# Fitting a minibinder to a hydrophobic patch edged with arginines

The site on UPF0102 protein CHU93_11095, from Sandarakinorhabdus, posed a problem of mixed chemistry. An exposed hydrophobic helix face lay between several arginines and a loop bearing tryptophan and proline, so a binder had to bury nonpolar surface right beside groups that need water or polar partners.

Target sequence: MADRRARERWGRRAEQIAAIWLIAKGYRLLARRVQTPGGEIDLVMRTADTLVFVEVKARATLDSVLAALHPAAQRRCQAAARWLSPRFGWPGAAIRHDAVLIRPWALPRHLIGIWRDE

Starting 80-residue minibinder: NQAIELLLELVEDDPDQGKPDRKVVLAVLEQAKEADKNGESFTFTKDQQRKAFRTFARLFGNPPIAGFLVAVLVAVLAGQ

Structure prediction before any mutation:
């Protein structure tokens, strides 16, 4: 029943919406769908002092997103961010990991700082 | 402006290319892109805003997000 191509289009739309949402909040988009040895990062964004790696979750419940923040996923994303920091970072930049939930019938929800730095 | 470019991508990916509102919204976004490039202001008419809202709401099945996208476009092009 599920249409794989429709789900892929929705995923791309969700990422574009998330990027626009963050741009409206004052972030700048640096890259989308960046490949690393540890996996793909959906969005790389920045503020004046922070390099922000963003995961976009389409059609997800808050509970399913929180479950997906398991320590193994955290380690993969942090490793990917370390791999990318020389390319996108600058001296003194803080590193932050965020998520954006694209929910049905609601505005996006931006979750700031979803993982501990330890 | 990054928001205009992303909005163009969203509308261009619309598989329902026969909808008349889609052509209007693409034309508005292209005009907005050129006005922004040239440092000129651009103002949506109420009719254009309604057509943009309908297009975004159809694409995403999400009226709150559609309203947000229209508001972003209006604000960016008004020079805010």
């Amino acid at each position: 029943m599920a249409d794989r191509r429709a789900r892929e289009r929705w995923g791309r739309r969700a990422e574009q919406i998330a990027a626009i949402w963050l741009i409206a909040k004052g972030y700048r988009l640096l890259a989308r769908r960046v490949q690393t040895p540890g996996g793909e990062i959906d969005l790389v964004m920045r503020t004046a002092d922070t390099l922000v790696f963003v995961e976009v979750k389409a059609r997800a419940t808050l509970d399913s997103v929180l479950a997906a923040l398991h320590p193994a996923a955290q380690r993969r994303c942090q490793a990917a961010a370390r791999w990318l920091s020389p390319r996108f970072g600058w001296p003194g930049a803080a590193i932050r990991h965020d998520a954006v939930l694209i929910r049905p019938w609601a505005l996006p929800r931006h979750l700031i700082g979803i993982w501990r730095d330890e | 402006n990054q928001a205009i470019e992303l909005l163009l991508e969203l509308v261009e990916d619309d598989p329902d290319q026969g909808k008349p509102d889609r052509k209007v919204v693409l034309a508005v976004l292209e005009q907005a892109k050129e006005a922004d490039k040239n440092g000129e202001s651009f103002t949506f008419t109420k009719d254009q805003q309604r057509k943009a809202f309908r297009t975004f709401a159809r694409l995403f099945g999400n009226p709150p997000i559609a309203g947000f996208l229209v508001a972003v476009l209006v604000a960016v092009l008004a020079g805010q």

The binder's first and fourth helices converged on target Ile20, while the start of the fourth helix met the target loop around Trp105. Each candidate was made from the best design so far, called the parent. All structures and outcomes came from computation, and none was measured experimentally.

## 1. Gly61Val and Leu69His

With Gly61Val and Leu69His in place, the binder was predicted to fall far short of the parent. Binder Gly61, in a loop, had only grazed target Trp105, while Leu69, in the fourth helix, had rested on target Ile20. No reliable pose emerged. A polar histidine on the hydrophobic patch or a loop strained by valine could have been responsible.

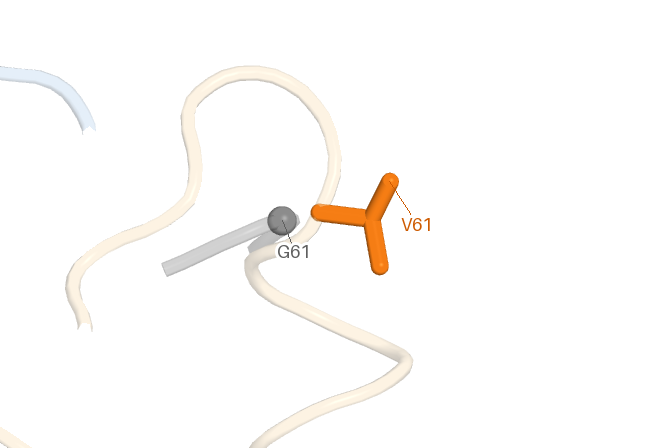
Gly61Val, with the old side chain gray and the new one orange; target residues, blue in other close-ups, are too distant to appear. These views use one predicted model apiece and draw its polar contacts as dashes; the text follows the consensus of the predictions, so the two can differ.

## 2. Leu6Trp

For the Leu6Trp variant, predicted binding deteriorated sharply. On the first helix, leucine had nestled among target Ala19, Ile20, Leu29 and Arg32. Tryptophan kept these neighbours and added Gln16, but binder Glu9 lost its hydrogen bond to Gln16 and its salt bridge with Arg32. The bulky ring probably crowded out those polar interactions.

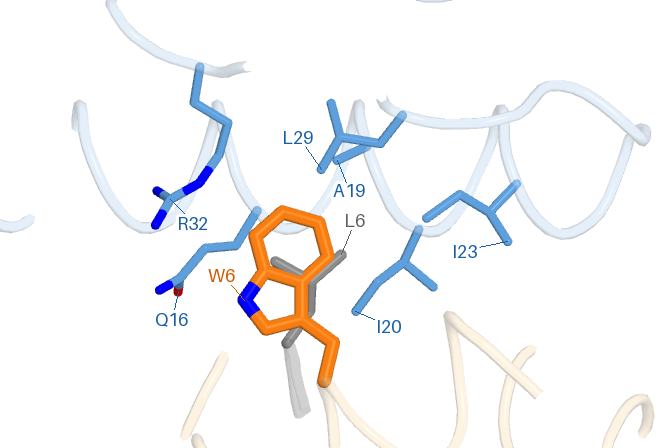
Leu6Trp among target Gln16, Ala19, Ile20, Ile23, Leu29 and Arg32.

## 3. Ile65Trp

The computed consequence of Ile65Trp was a loss in binding. This fourth-helix position still touched target Ile17 and Pro108, and tryptophan added Leu107 and hydrogen bonds to the backbone of Arg103 and Ala106. Binder Asn62, however, lost its bonds to those same two residues, suggesting that the ring had displaced a better-suited partner.

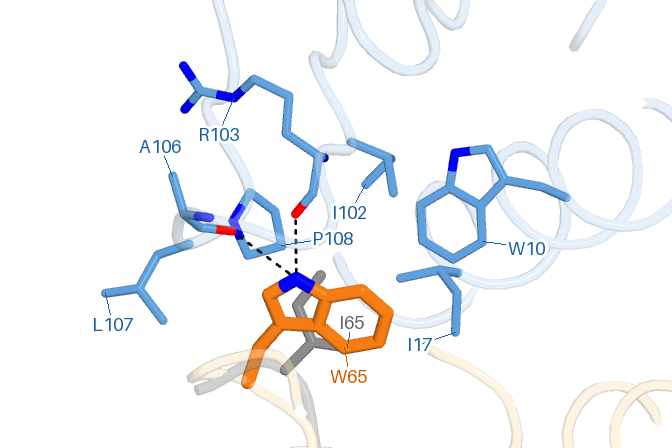
Ile65Trp with nearby target residues, including Ile17, Arg103, Ala106, Leu107 and Pro108.

## 4. Leu10Ile

Leu10Ile came out better in the prediction and was carried forward. On the first helix, leucine had touched target Arg13 and Gln16, whereas isoleucine touched only Gln16. The gains lay elsewhere: binder Asp13 and Pro15 settled against target Arg9, and binder Leu59 against target Arg13. Branching closer to the backbone may have let the surrounding residues seat better.

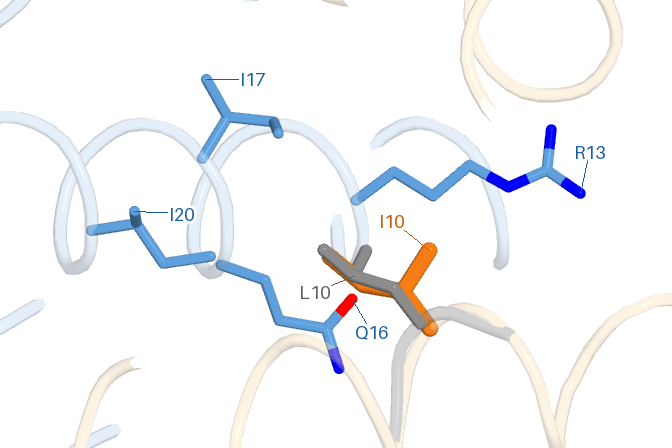
Leu10Ile beside target Arg13, Gln16, Ile17 and Ile20.

## 5. Leu6Phe and Leu69Glu

The form carrying Leu6Phe and Leu69Glu was modelled to grip the target far less tightly. Both leucines had helped cover target Ile20, and without them the binder could not be placed with confidence. Burying glutamate against a hydrocarbon surface was probably costly, although its effect could not be separated from that of the larger ring.

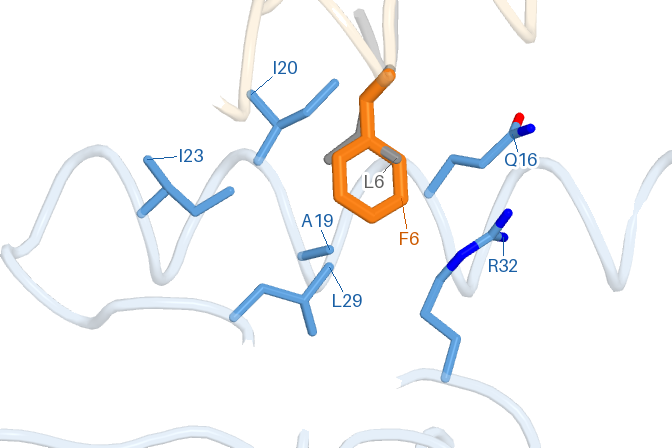
Leu6Phe with target Gln16, Ala19, Ile20, Ile23, Leu29 and Arg32.

## 6. Glu9Arg

The Glu9Arg variant, set against the parent, was a far weaker predicted binder. From the first helix, glutamate had formed a hydrogen bond with target Gln16 and a salt bridge with Arg32. Arginine gave up both and brought its own positive charge close to Arg32, presumably turning attraction into repulsion. Packing against target Arg9, Arg13 and Ala19 also suffered.

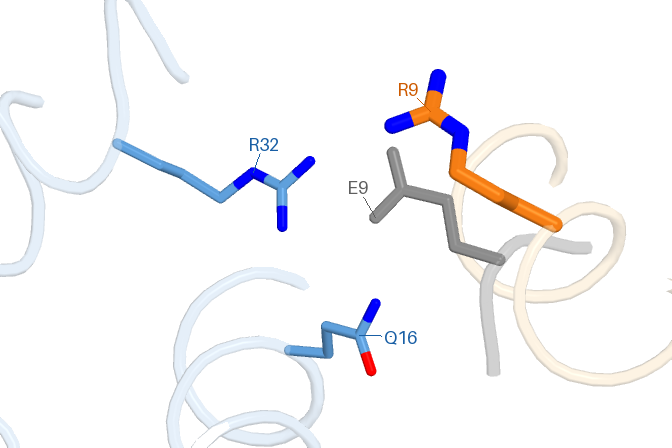
Glu9Arg facing target Gln16 and Arg32.

## 7. Leu7Glu

With Leu7Glu in place, the binder underperformed the parent by a wide computed margin. This first-helix leucine had lain against target Ile20, and the variant had no dependable pose. Since the replacement came alone, it gave clearer grounds to infer that the patch tolerates charge poorly: a carboxylate would shed water there without gaining a partner.

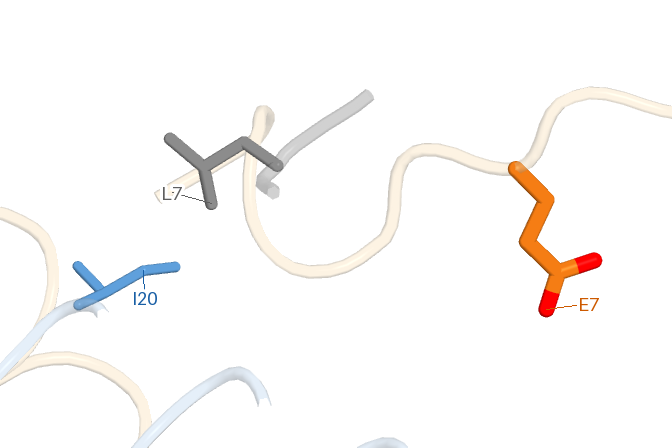
Leu7Glu near target Ile20, with the variant superimposed on the parent's pose.

## 8. Leu59Tyr and Gly61Leu

For the variant with Leu59Tyr and Gly61Leu, expected binding fell steeply. Binder Leu59, in the third helix, had engaged target Arg13 through packing and a backbone hydrogen bond, while tyrosine held no lasting contact. Binder Leu61 did reach target Trp105, but neighbouring Phe60 left target Ile17 and Asn62 lost its bond to target Arg103. Either replacement could have unsettled this stretch.

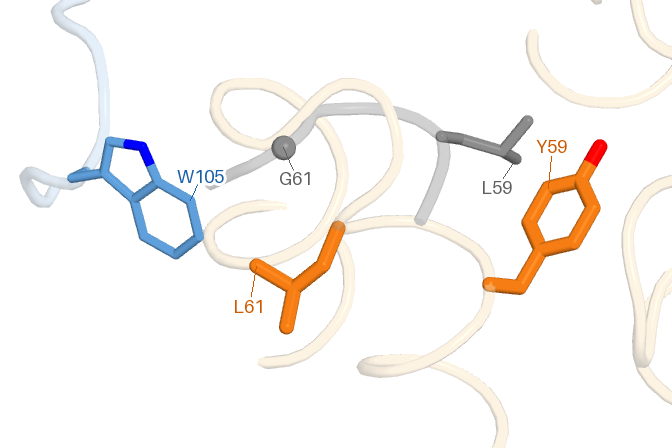
Leu59Tyr and Gly61Leu with target Trp105, the parent superimposed on the new pose.

## 9. Leu6Phe and Pro15Ile

Together, Leu6Phe and Pro15Ile brought a large loss in predicted binding. Phenylalanine kept the leucine's neighbours and added target Gln16 and Leu29, but binder Phe68 came away from target Ile20. In the loop after the first helix, isoleucine lost the proline's contact with target Arg9, and binder Asp13 stopped packing there too. Crowding, a looser loop or both could account for this.

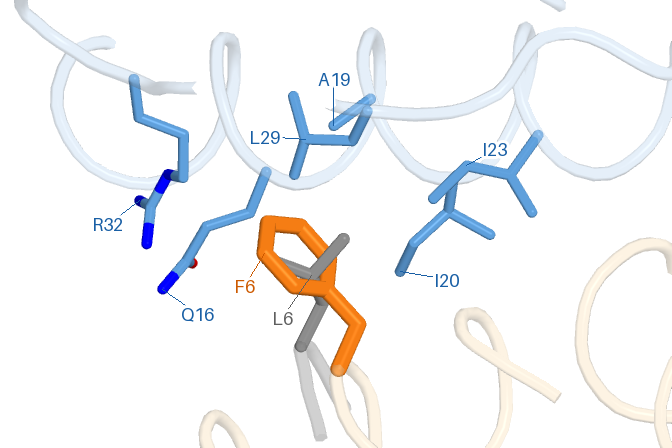
Leu6Phe amid target Gln16, Ala19, Ile20, Ile23, Leu29 and Arg32.

## 10. Leu6Val

For Leu6Val, the computed verdict was little difference, and the parent was retained. Valine stayed on target Ile20, gave up Ala19 and Arg32, and picked up Gln16. A smaller branched side chain apparently covered enough of the patch.

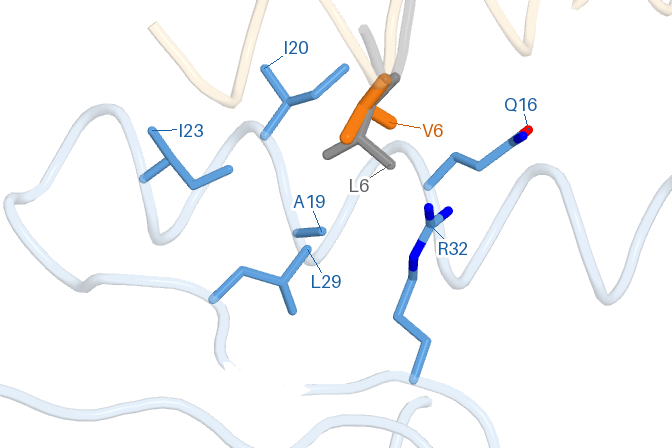
Leu6Val with target Gln16, Ala19, Ile20, Ile23, Leu29 and Arg32.

## 11. Asp13Glu and Val28Ile

The form with Asp13Glu and Val28Ile was predicted to hold the target about as tightly as the parent, and neither replacement was kept. In the binder's loop, glutamate preserved the salt bridge with target Arg12 and exchanged packing on Arg9 for a hydrogen bond to Gln16, plausibly an even trade. Position 28, in the second helix, made no steady target contact with either side chain.

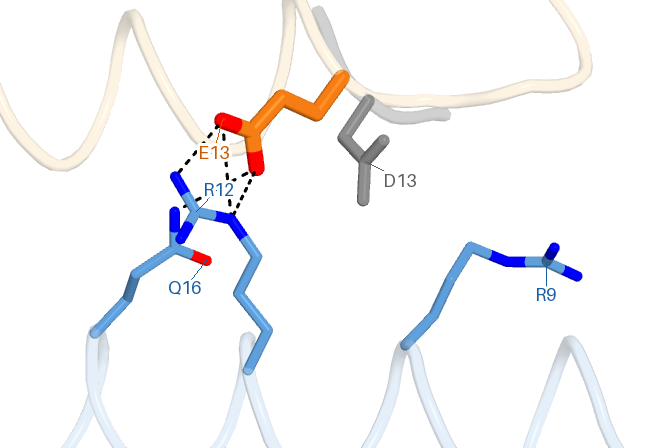
Asp13Glu near target Arg9, Arg12 and Gln16.

## 12. Ala3Tyr

Compared with the parent, Ala3Tyr was a weaker binder in the model. Alanine, early in the first helix, had scarcely reached target Ile20 and Ile23. Tyrosine lay against both and against Ala24, and hydrogen-bonded to the backbone of Ile23 and Ala24. These richer contacts did not explain the decline.

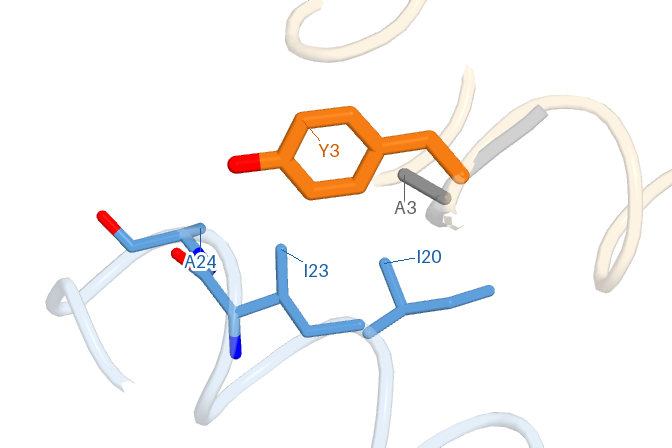
Ala3Tyr beside target Ile20, Ile23 and Ala24.

## 13. Leu6Met

With Leu6Met in place, the binder was predicted to trail the parent. Methionine kept target Ile20 and Arg32 and traded Ala19 for Gln16. Valine had also lost Ala19 without penalty, so a likelier cause was the cost of fitting a longer, more flexible chain into a space suited to compact ones.

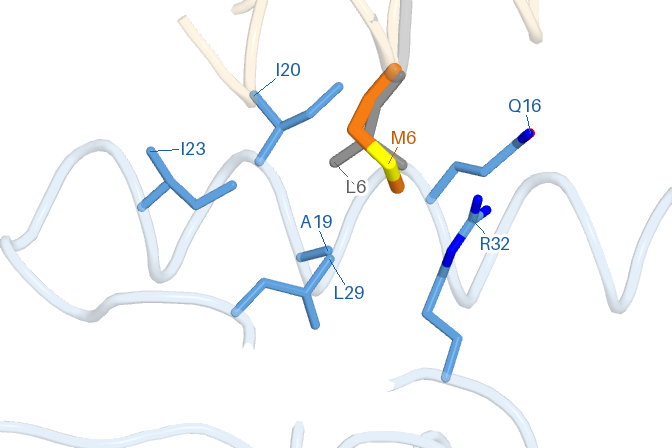
Leu6Met among target Gln16, Ala19, Ile20, Ile23, Leu29 and Arg32.

## 14. Ala3Leu and Phe44Leu

For the variant with Ala3Leu and Phe44Leu, predicted binding improved, and both were carried forward. Binder Leu3 rested on target Ile20 and Ile23, which alanine had only brushed, while binder Gln2 gained Ile23 and Val72 gained Ile20. Loop position 44 had no persistent target contact before or after. Leucine may have filled the edge of the patch more comfortably than tyrosine, but an indirect contribution from Phe44Leu could not be excluded.

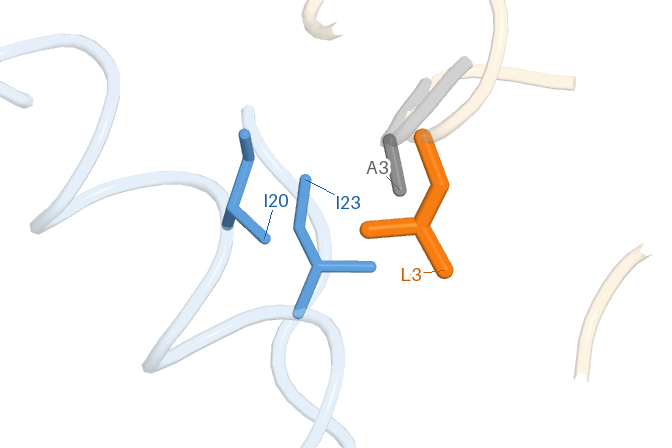
Ala3Leu beside target Ile20 and Ile23.

## 15. Phe60Thr

Phe60Thr produced a computed gain in binding, and this candidate became the parent. In the third helix, phenylalanine had leaned on target Arg13 and Ile17, whereas threonine only skimmed Trp10 and Ile17. Although binder Gln2 lost packing, Leu6, Ile10 and Asp13 gained it against target Gln16, Arg13 and Arg9, respectively. Removing the ring may have let that part of the binder settle closer.

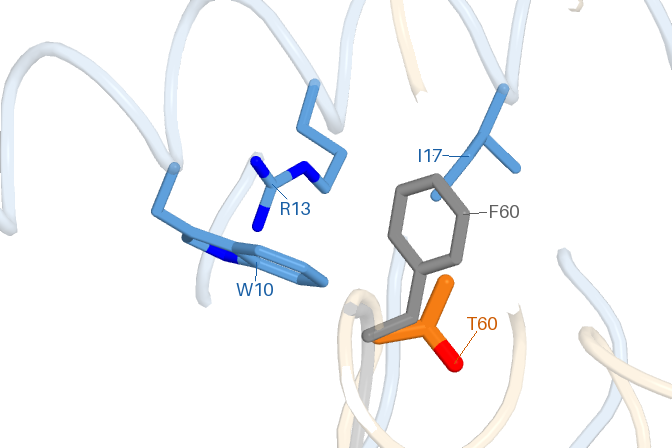
Phe60Thr with target Trp10, Arg13 and Ile17.

## 16. Glu9Trp and Pro63Glu

Glu9Trp with Pro63Glu came out worse in the prediction. Tryptophan lay against target Gln16 and Arg32 but lacked the glutamate's hydrogen bond and salt bridge. At the start of the fourth helix, Glu63 lost the contact that proline had made with target Trp105. Each replacement removed a chemically well-matched pairing, so neither could be blamed alone.

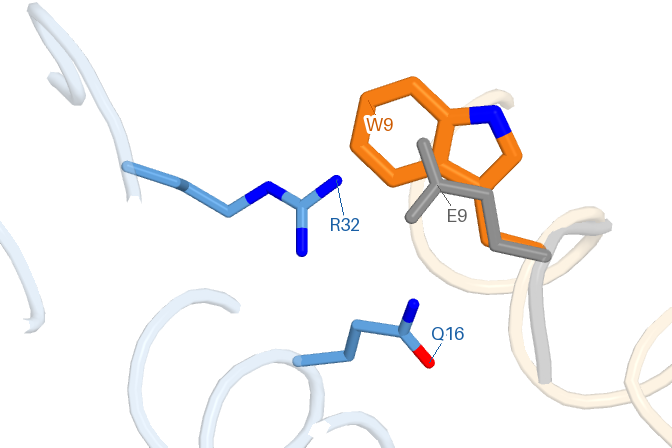
Glu9Trp facing target Gln16 and Arg32.

## 17. Asp13Glu

The Asp13Glu variant, set against the parent, was a roughly equivalent predicted binder and was not kept. Aspartate had formed salt bridges with target Arg9 and Arg12 and a backbone hydrogen bond to Arg13. Glutamate retained only Arg12 of these, but added a hydrogen bond to Gln16, while binder Glu9 also paired with Arg12. Either acid seemed able to find partners along this basic edge.

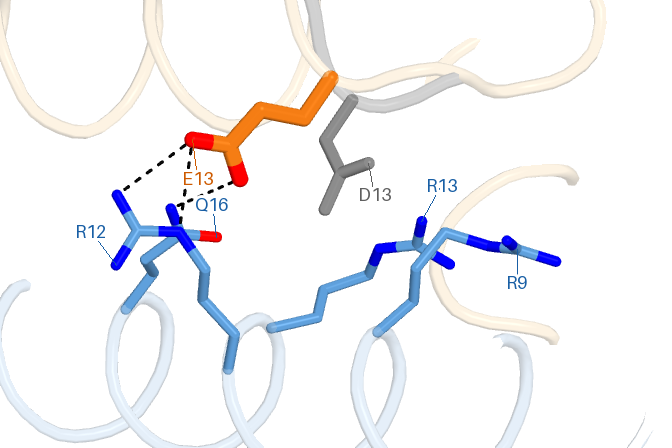
Asp13Glu near target Arg9, Arg12, Arg13 and Gln16.

## The best design

The best design was candidate 15, which combined Ala3Leu, Leu10Ile, Phe44Leu and Phe60Thr. It was predicted to bind far better than the starting design, with a confidently modelled interface.

Final sequence: NQLIELLLEIVEDDPDQGKPDRKVVLAVLEQAKEADKNGESFTLTKDQQRKAFRTFARLTGNPPIAGFLVAVLVAVLAGQ

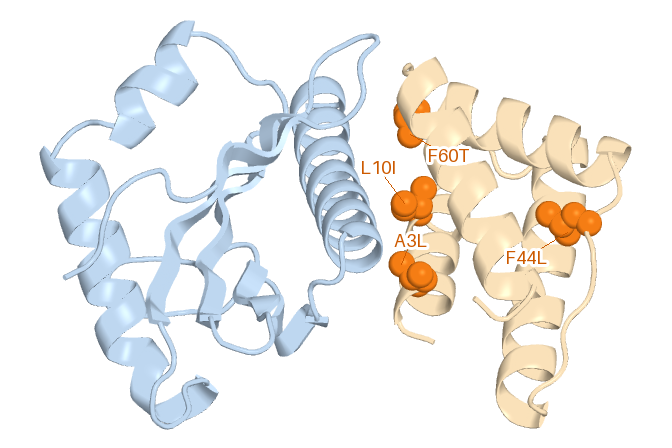
The whole final complex, with the target pale blue, the binder pale orange and the side chains that differ from the start as orange spheres.

## What this target wants from a binder

The predictions favored a nonpolar cover over target Ile20, supplied by binder Leu3, Leu6, Leu7, Phe68, Leu69 and Val72. Position 6 did best with a compact, branched side chain, leucine or valine, and position 10 with isoleucine. Leucine was favored at position 3, though it was tested only alongside Phe44Leu, and the smaller threonine was preferred to phenylalanine at position 60.

Around that core, the favored designs met the target's arginines with acids: binder Glu9 for target Arg32 and nearby Gln16, and aspartate or glutamate at position 13 for target Arg12. They also kept binder Pro15 on target Arg9 and binder Leu59 on target Arg13. At the target's Trp105 loop, binder Asn62 bonded to the backbone while Pro63, Pro64 and Ile65 provided the packing.

The predictions disfavored an acid at binder position 7, a positive charge at 9, methionine at 6, and large aromatic rings at 3, 6 and 65. Polar residues at 69 and larger ones at 61 were also suspect, though they appeared only in paired replacements. Overall, the favored side chains were those that fitted while leaving their neighbours well seated, even when a larger one touched more of the target.